The target was a HigA family addiction module antidote protein from Acidobacteriota, or possibly one domain of it: MLFNPSHPGEVLKDYLGDMTVKEAARRLGVTRSNLSRILNGRAGISAAMSMRLAKAMPYTSPEFWLKMQLNYDLSKAQKSRQPKIKPFPARPHKELASASI

The starting binder was a nanobody of 121 residues: QVQLVESGGGSVQAGGSLRLSCAASGVTLSKYIVGWFRQAPGKQREFVAAITKRLSIPYYADSVKGRFTITRDNAKNTMYLQMDSLKPEDTAVYYCNARRTPYDPDNADYWGQGTQVTVSS

Co-folded model of the target and the binder:
């Protein structure tokens, strides 16, 4: 698990280099607003977007983008206050058999 | 003026290793997407590996993934390609490249002159 991973949008921005948001959005077939939200960390990369990115940048894969989003989301959740959750108790299966009628 | 100079090519037996270097002058590599392409006789030039600008994220052609490792040393303004588990199919002239966008190889800003890599059976 990555510590303090970059938002996937920062990684995508880096892959785009100097390509403008307007041109990248046009090539990806998405709105400029949609892409801008991803690049600025205000939205995550969806499965649908991961498919578009892999087609546009065939040296990546949908799994590459989705795993990156997963790692980011888990790291962010780990920094949040965690509720106390106990494991579910195990019960012998025999106790259920008494309800047989 | 801008120069990219490759070195470290040579001949090796299949299964061997080589490390290519690309030293840059007149340009700061950390401001570019930098990478390696190769061209075998009678074939089109093909992508091998690249590193993104700010985060230095490497990415690879499927044919070399897991065997080649690209790195960049910004202090030395130099990029490296570690090539392990070499195959005869890896035989080619290897070129380093610096470009501003991931698309349009004809718009790449700079190319090196190439270094020969030969892998024999």
């Amino acid at each position: 698990m990555l510590f303090n991973p970059s938002h996937p949008g920062e990684v995508l921005k880096d892959y785009l280099g100097d390509m403008t948001v307007k041109e990248a959005a046009r090539r990806l077939g998405v709105t400029r607003s949609n892409l801008s939200r991803i690049l600025n960390g205000r939205a995550g990369i969806s499965a649908a977007m991961s498919m578009r990115l892999a087609k546009a940048m065939p040296y990546t894969s949908p799994e590459f983008w989705l795993k990156m989003q997963l790692n980011y989301d888990l790291s962010k959740a780990q920094k949040s206050r965690q509720p106390k959750i106990k494991p579910f108790p195990a019960r012998p299966h025999k106790e259920l058999a008494s309800a047989s009628i | 003026q801008v120069q990219l100079v490759e070195s470290g090519g040579g001949s090796v037996q299949a299964g061997g290793s080589l490390r290519l270097s690309c030293a840059a002058s007149g340009v700061t590599l950390s401001k570019y997407i930098v990478g390696w392409f190769r061209q075998a006789p009678g074939k089109q030039r093909e992508f091998v590996a690249a590193i993104t600008k700010r985060l230095s994220i490497p990415y690879y052609a499927d044919s070399v993934k897991g065997r080649f490792t690209i790195t960049r040393d910004n202090a030395k303004n130099t990029m490296y390609l570690q090539m392990d588990s070499l195959k005869p199919e890896d035989t080619a002239v290897y070129y380093c490249n610096a470009r501003r966008t991931p698309y349009d190889p004809d718009n790449a800003d700079y190319w090196g002159q190439g270094t020969q890599v030969t892998v024999s059976s």

The site ran from a helix bearing the target's Glu10, Val11, Asp14, Tyr15 and Leu16 into a loop with Asp18 and Met19, and took in Tyr59 on another loop. The nanobody's CDR2 lay along the helix, CDR3 reached the target's Tyr15, Leu16, Asp18 and Met19, and framework Phe47 rested on the target's Tyr59. Numbering is sequential along each chain, with no antibody scheme, and every swap is in the binder. All structures and binding outcomes here were computed, and none was measured.

The first design put arginine in place of Lys53 and tryptophan in place of the binder's Tyr59, both in CDR2, and predicted affinity was much higher. Lys53 had formed a salt bridge with the target's Asp18, whereas arginine lay against Asp14 and hydrogen-bonded to the backbone of Asp14 and Tyr15. The old tyrosine had packed only on the target's Tyr15, but the broader indole also reached its Tyr59, Thr60 and Phe64. The binder's Ile33 and Arg99 engaged Tyr15 too. Either swap could have driven the gain, and both entered the working design.

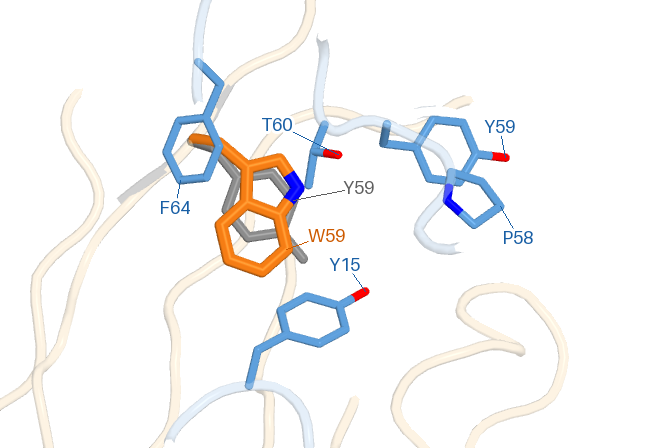
Tryptophan (orange) in place of the binder's Tyr59 (gray, overlaid), with the target's Tyr15, Tyr59, Thr60 and Phe64 in blue. Dashes in these pictures mark polar contacts in a single prediction; the text counts only contacts that most of the models share.

Tyrosine in place of Pro105, in CDR3, was strongly disfavored by the calculation. Proline had packed on the target's Pro58 and Tyr59, while tyrosine found no lasting contact. Arg99 also lost its hydrogen bond to the target's Tyr15, suggesting that the rigid proline helped shape the loop.

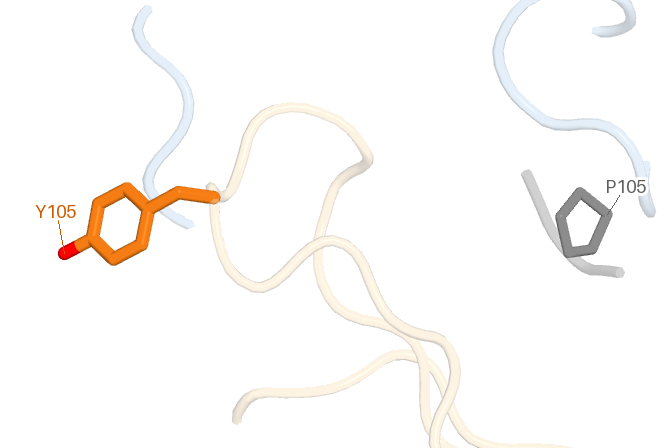
Tyrosine in place of Pro105, with no target residue near enough to draw.

With lysine in place of Thr52 and tyrosine in place of Asp106, the modelled interface deteriorated badly. Thr52 in CDR2 had hydrogen-bonded to the target's Asp14, and Asp106 in CDR3 to its Tyr59. The larger replacements may not have fitted, but there was no reliable pose to inspect.

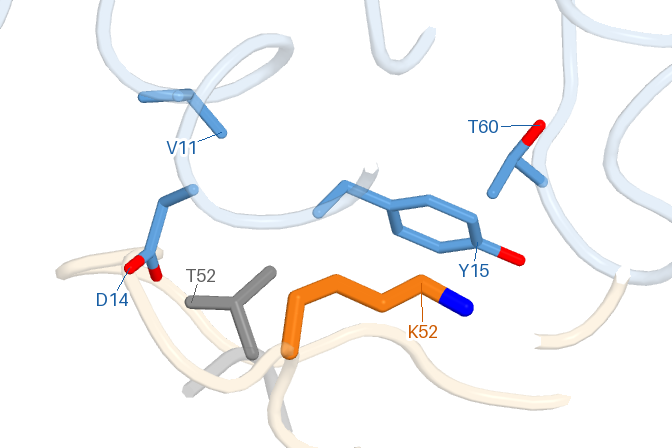
Lysine in place of Thr52, overlaid on the earlier pose near the target's Val11, Asp14 and Tyr15.

Threonine in place of Val34, together with tyrosine in place of Trp59, gave much lower predicted affinity. Position 34, in CDR1, made no stable contact either way. Tyrosine kept the target's Tyr15 and Tyr59 but let go of Thr60 and Phe64. That smaller footprint was a plausible cause, though an indirect effect of the threonine remained possible.

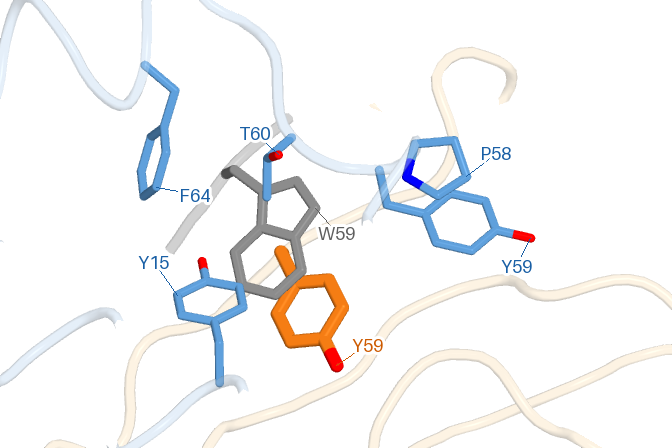
Tyrosine in place of Trp59, beside the target's Tyr15, Tyr59, Thr60 and Phe64.

Aspartate in place of Arg100 and valine in place of Pro105 were disfavored as a pair. Arg100 had formed a salt bridge with the target's Asp18, which a like charge could not do, and valine lost the proline's packing on the target's Pro58 and Tyr59. Either loss could have loosened CDR3.

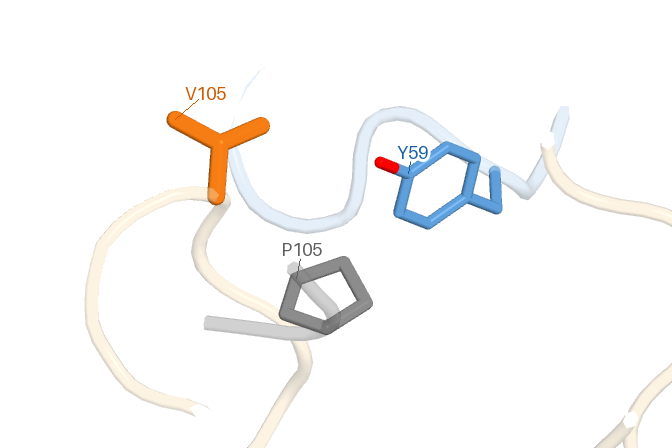
Valine in place of Pro105, near the target's Tyr59.

Arginine in place of Tyr103, also in CDR3, raised predicted affinity. Tyrosine had packed on the target's Met19 and Arg27, yet arginine only grazed its Tyr15, and the binder's Pro102 lost a backbone hydrogen bond. The contacts did not explain the gain. Arg103 joined the working design.

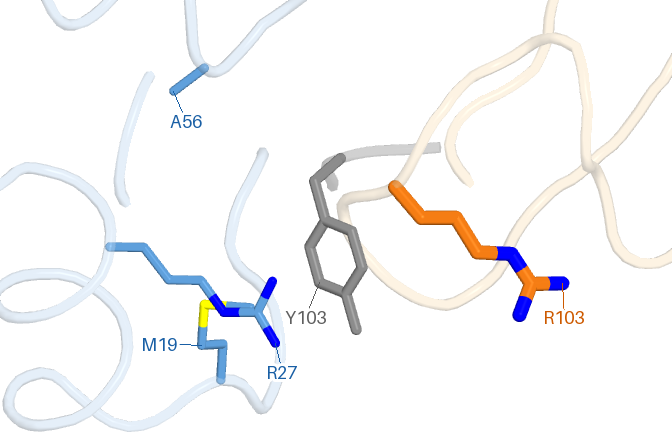
Arginine in place of Tyr103, with the target's Met19, Arg27 and Ala56.

Valine in place of Leu55, in CDR2, made the modelled interface much worse. Leucine had covered the target's Glu10, Val11 and Asp14, with a backbone hydrogen bond to Asp14. The shorter side chain yielded no dependable pose, so the cause stayed uncertain.

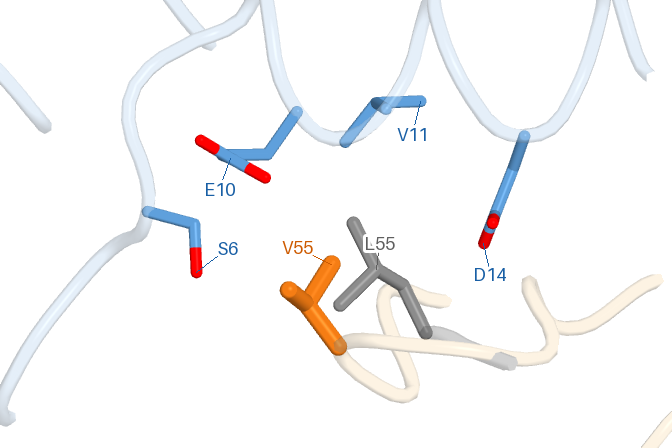
Valine in place of Leu55, by the target's Glu10, Val11 and Asp14.

Valine in place of Leu55, now with leucine in place of Ser56, was favored by the calculation. Valine kept the backbone bond and packing at the target's Asp14 but gave up Glu10 and Val11, and the binder's Thr52 lost its hydrogen bond. Ser56 had only brushed Asp14, and Leu56 made no persistent contact. Since valine alone had fared poorly, Leu56 made the difference in this pairing, perhaps by altering the loop's conformation. Both swaps were carried forward.

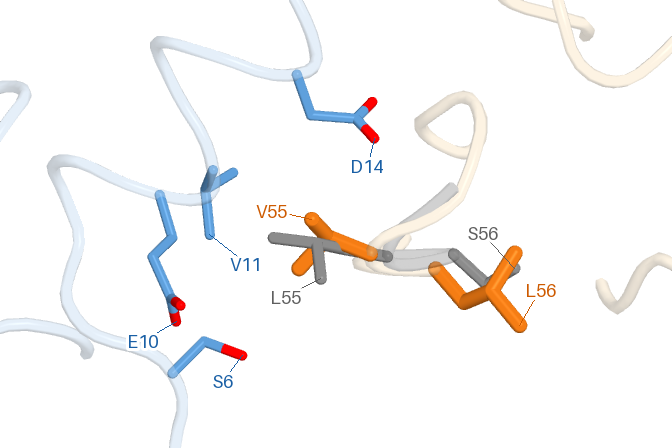
Valine in place of Leu55 and leucine in place of Ser56, with the target's Glu10, Val11 and Asp14.

Predicted affinity fell sharply with leucine in place of Arg53, and the binder could not be placed with confidence. Arginine had hydrogen-bonded to the backbone of the target's Asp14 and Tyr15, near the end of the helix. A hydrocarbon side chain offers no such donors, which probably mattered.

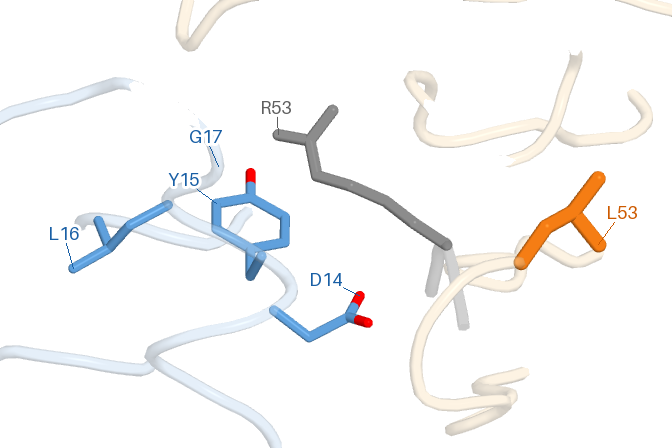
Leucine in place of Arg53, overlaid on the earlier pose by the target's Asp14, Tyr15 and Gly17.

Asparagine in place of Arg53, with arginine in place of Pro102, was heavily disfavored. Asparagine stayed on the target's Asp14 through packing and its own backbone, but lacked arginine's bonds to the target backbone. Pro102 had nestled against the target's Tyr15, Leu16 and Met19, and its replacement traded that for a salt bridge with Asp18. The new ion pair evidently did not make up for the losses.

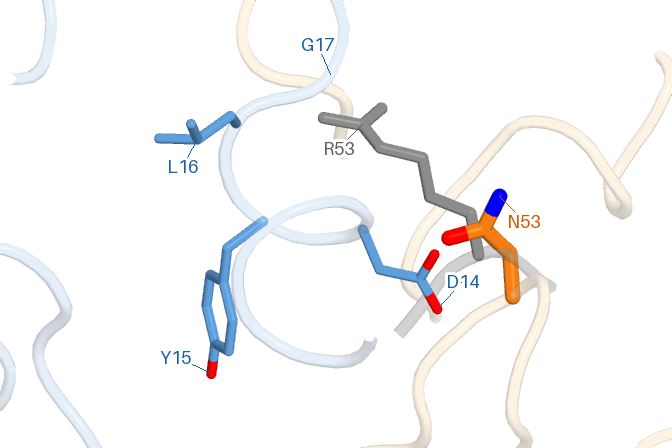
Asparagine in place of Arg53, beside the target's Asp14, Tyr15 and Gly17.

Proline in place of Arg54 caused a steep deterioration in the modelled interface, leaving no trustworthy pose. This CDR2 residue had hydrogen-bonded through its backbone to the target's Asp14. Proline has no amide hydrogen to donate and may also have distorted the turn.

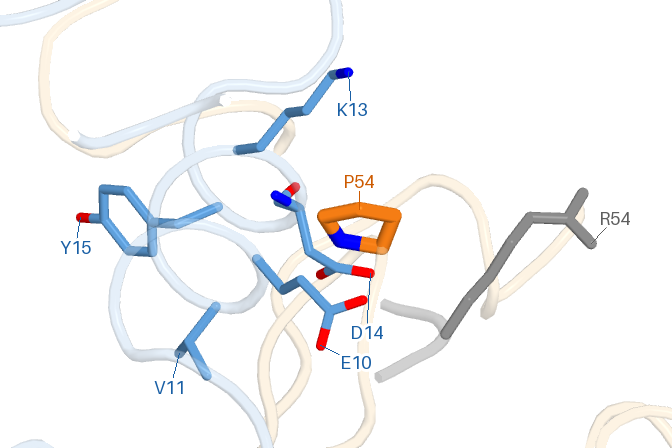
Proline in place of Arg54, overlaid on the earlier pose near the target's Glu10, Lys13 and Asp14.

The design with tyrosine in place of Arg54 and threonine in place of Pro102 had far lower predicted affinity, and its placement was unresolved. Tyrosine could in principle have kept the backbone bond to the target's Asp14, but it removed a positive charge near an acidic helix. Threonine, meanwhile, brought a hydroxyl to a largely nonpolar patch. Their effects could not be separated.

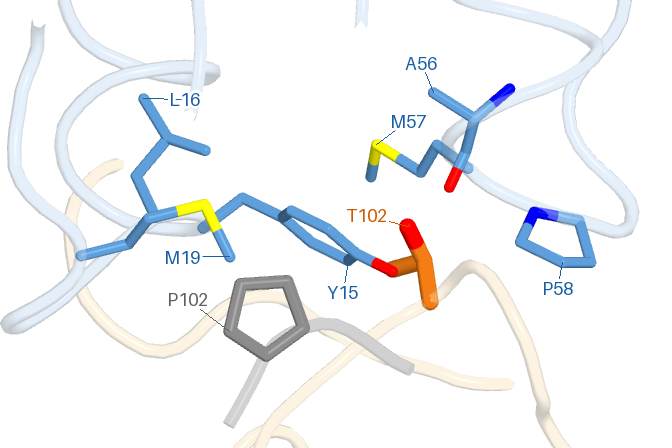
Threonine in place of Pro102, overlaid on the earlier pose with the target's Tyr15, Leu16 and Met19.

The calculation strongly disfavored valine in place of Pro102 combined with tryptophan in place of Pro105. The prolines had packed around the target's Leu16 and Pro58, respectively. No convincing pose emerged, possibly because hydrophobic side chains alone could not replace the rings' restraint on CDR3.

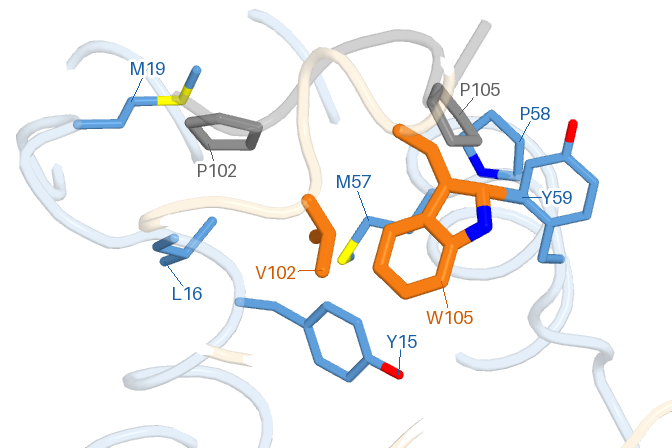
Valine in place of Pro102 and tryptophan in place of Pro105, with the target's Tyr15, Leu16, Pro58 and Tyr59.

Leucine in place of Arg54, alongside asparagine in place of Asp104, lowered predicted affinity greatly and left the pose in doubt. Asp104 in CDR3 had made only glancing contact with the target's Pro58. Suspicion therefore fell on losing the arginine near the target's Asp14, although this design did not isolate it.

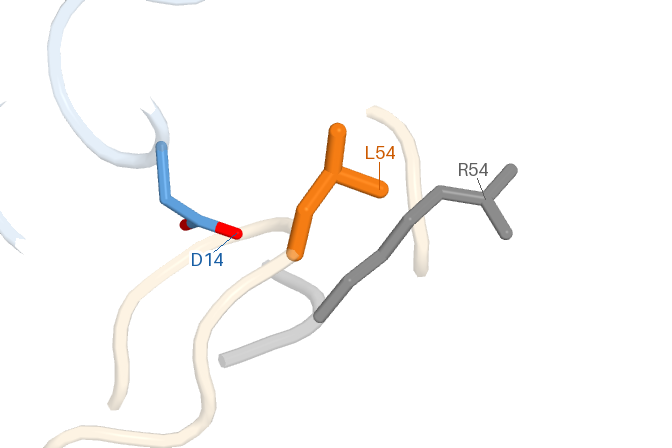
Leucine in place of Arg54, overlaid on the earlier pose next to the target's Asp14.

With glutamate in place of Arg53 and leucine in place of Ile57, the modelled interface deteriorated severely, and no credible pose remained. Glutamate would have set a negative charge beside the target's Asp14 while removing arginine's donors. Ile57 in CDR2 had packed on the target's Val11 and Phe64, where a differently branched side chain might also have fitted less well.

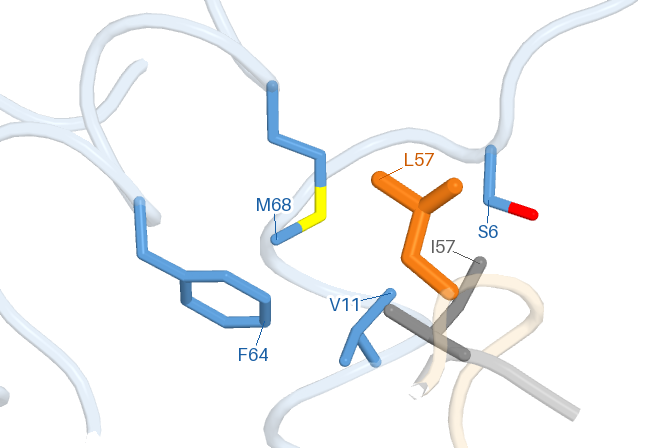
Leucine in place of Ile57, overlaid on the earlier pose by the target's Val11, Phe64 and Met68.

Leucine in place of Arg53, paired with tryptophan in place of Pro102, was disfavored by a wide margin. Tryptophan retained packing on the target's Tyr15, Leu16 and Met19 and added hydrogen bonds to Tyr15 and Asp18. Leucine, however, merely packed on Asp14, and the binder's Arg100 lost its salt bridge. Leu53 had been costly alone, so this said little against the tryptophan itself.

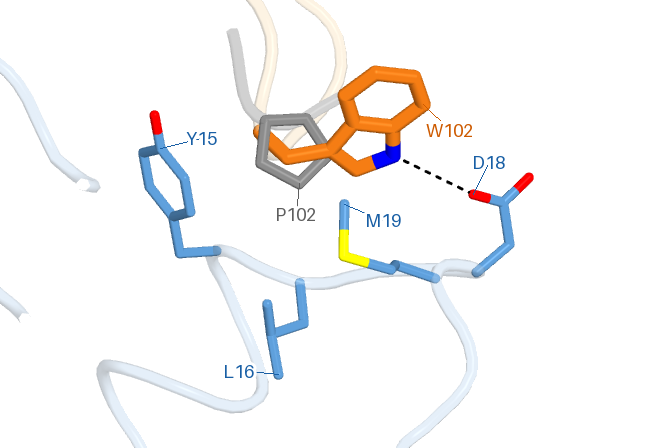
Tryptophan in place of Pro102, among the target's Tyr15, Leu16, Asp18 and Met19.

Predicted affinity was far lower with tyrosine in place of Trp59 and lysine in place of Arg103. Tyrosine held the target's Tyr59, Thr60 and Phe64 but lost Tyr15 and Met57. Lysine packed on the target's Met19 and Arg27, making more contact than arginine had. Again the smaller ring failed to span the patch, though lysine may have shared the cost.

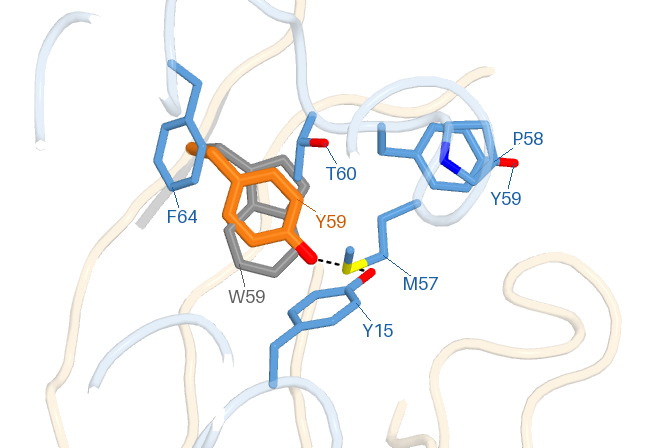
Tyrosine in place of Trp59, with the target's Tyr15, Met57, Tyr59, Thr60 and Phe64.

Serine in place of Val55 and glycine in place of Pro105 left the modelled interface much poorer. Serine exchanged packing on the target's Asp14 for a further hydrogen bond to it, while glycine lost the target's Pro58 and Tyr59. The pose shifted and Trp59 came away from the target's Tyr15 and Tyr59, perhaps reflecting a more flexible CDR3.

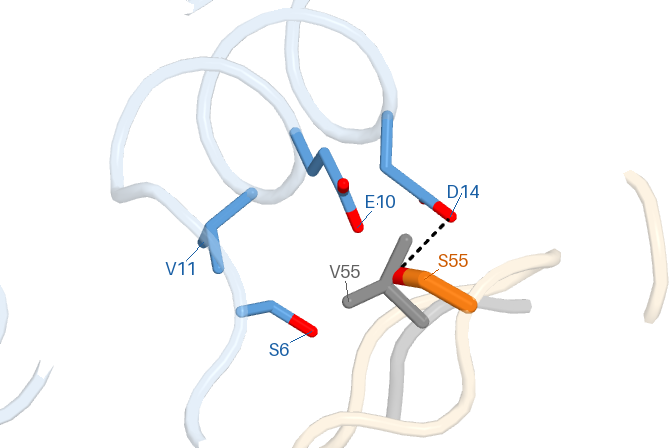
Serine in place of Val55, near the target's Glu10, Val11 and Asp14.

The best design overall carried Arg53, Val55, Leu56, Trp59 and Arg103, with a confidently modelled interface and much higher predicted affinity than the start: QVQLVESGGGSVQAGGSLRLSCAASGVTLSKYIVGWFRQAPGKQREFVAAITRRVLIPWYADSVKGRFTITRDNAKNTMYLQMDSLKPEDTAVYYCNARRTPRDPDNADYWGQGTQVTVSS

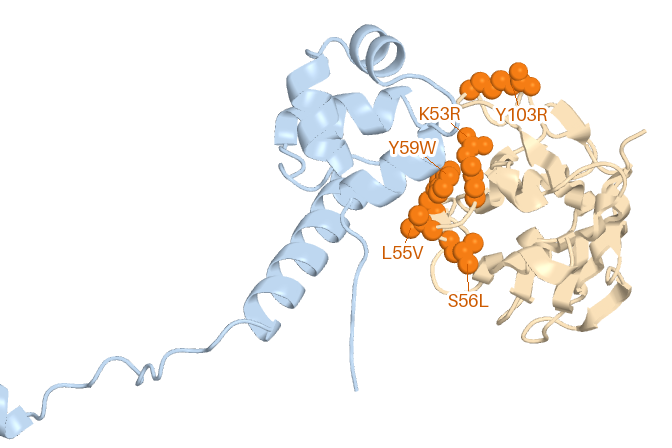
The final complex, target in pale blue and binder in pale orange, with the changed side chains as orange spheres.

On the target's helix, the predictions favored a long, positive hydrogen-bond donor at binder position 53, with the backbones of residues 53 to 55 engaging Asp14. On the neighboring nonpolar surface they favored a broad aromatic, Trp59, spanning the target's Tyr15, Met57, Tyr59, Thr60 and Phe64, supported by hydrophobic Ile33, Phe47 and Ile57. In CDR3, the favored arrangement had compact prolines at 102 and 105, Arg100 paired with the target's Asp18, and Arg99 and Asp106 hydrogen-bonded to its Tyr15 and Tyr59, respectively. Arg103 helped for reasons the contacts did not show, and Val55 was favored only with Leu56.

The clearest swaps to avoid, each disfavored on its own, were leucine at 53, proline at 54, tyrosine at 105, and valine at 55 without its partner. Every other design that replaced Arg53, Arg54, Trp59 or either CDR3 proline was also disfavored, though always with a second swap present. New polar contacts did not rescue the predictions when this core of packing and backbone hydrogen bonds was disturbed.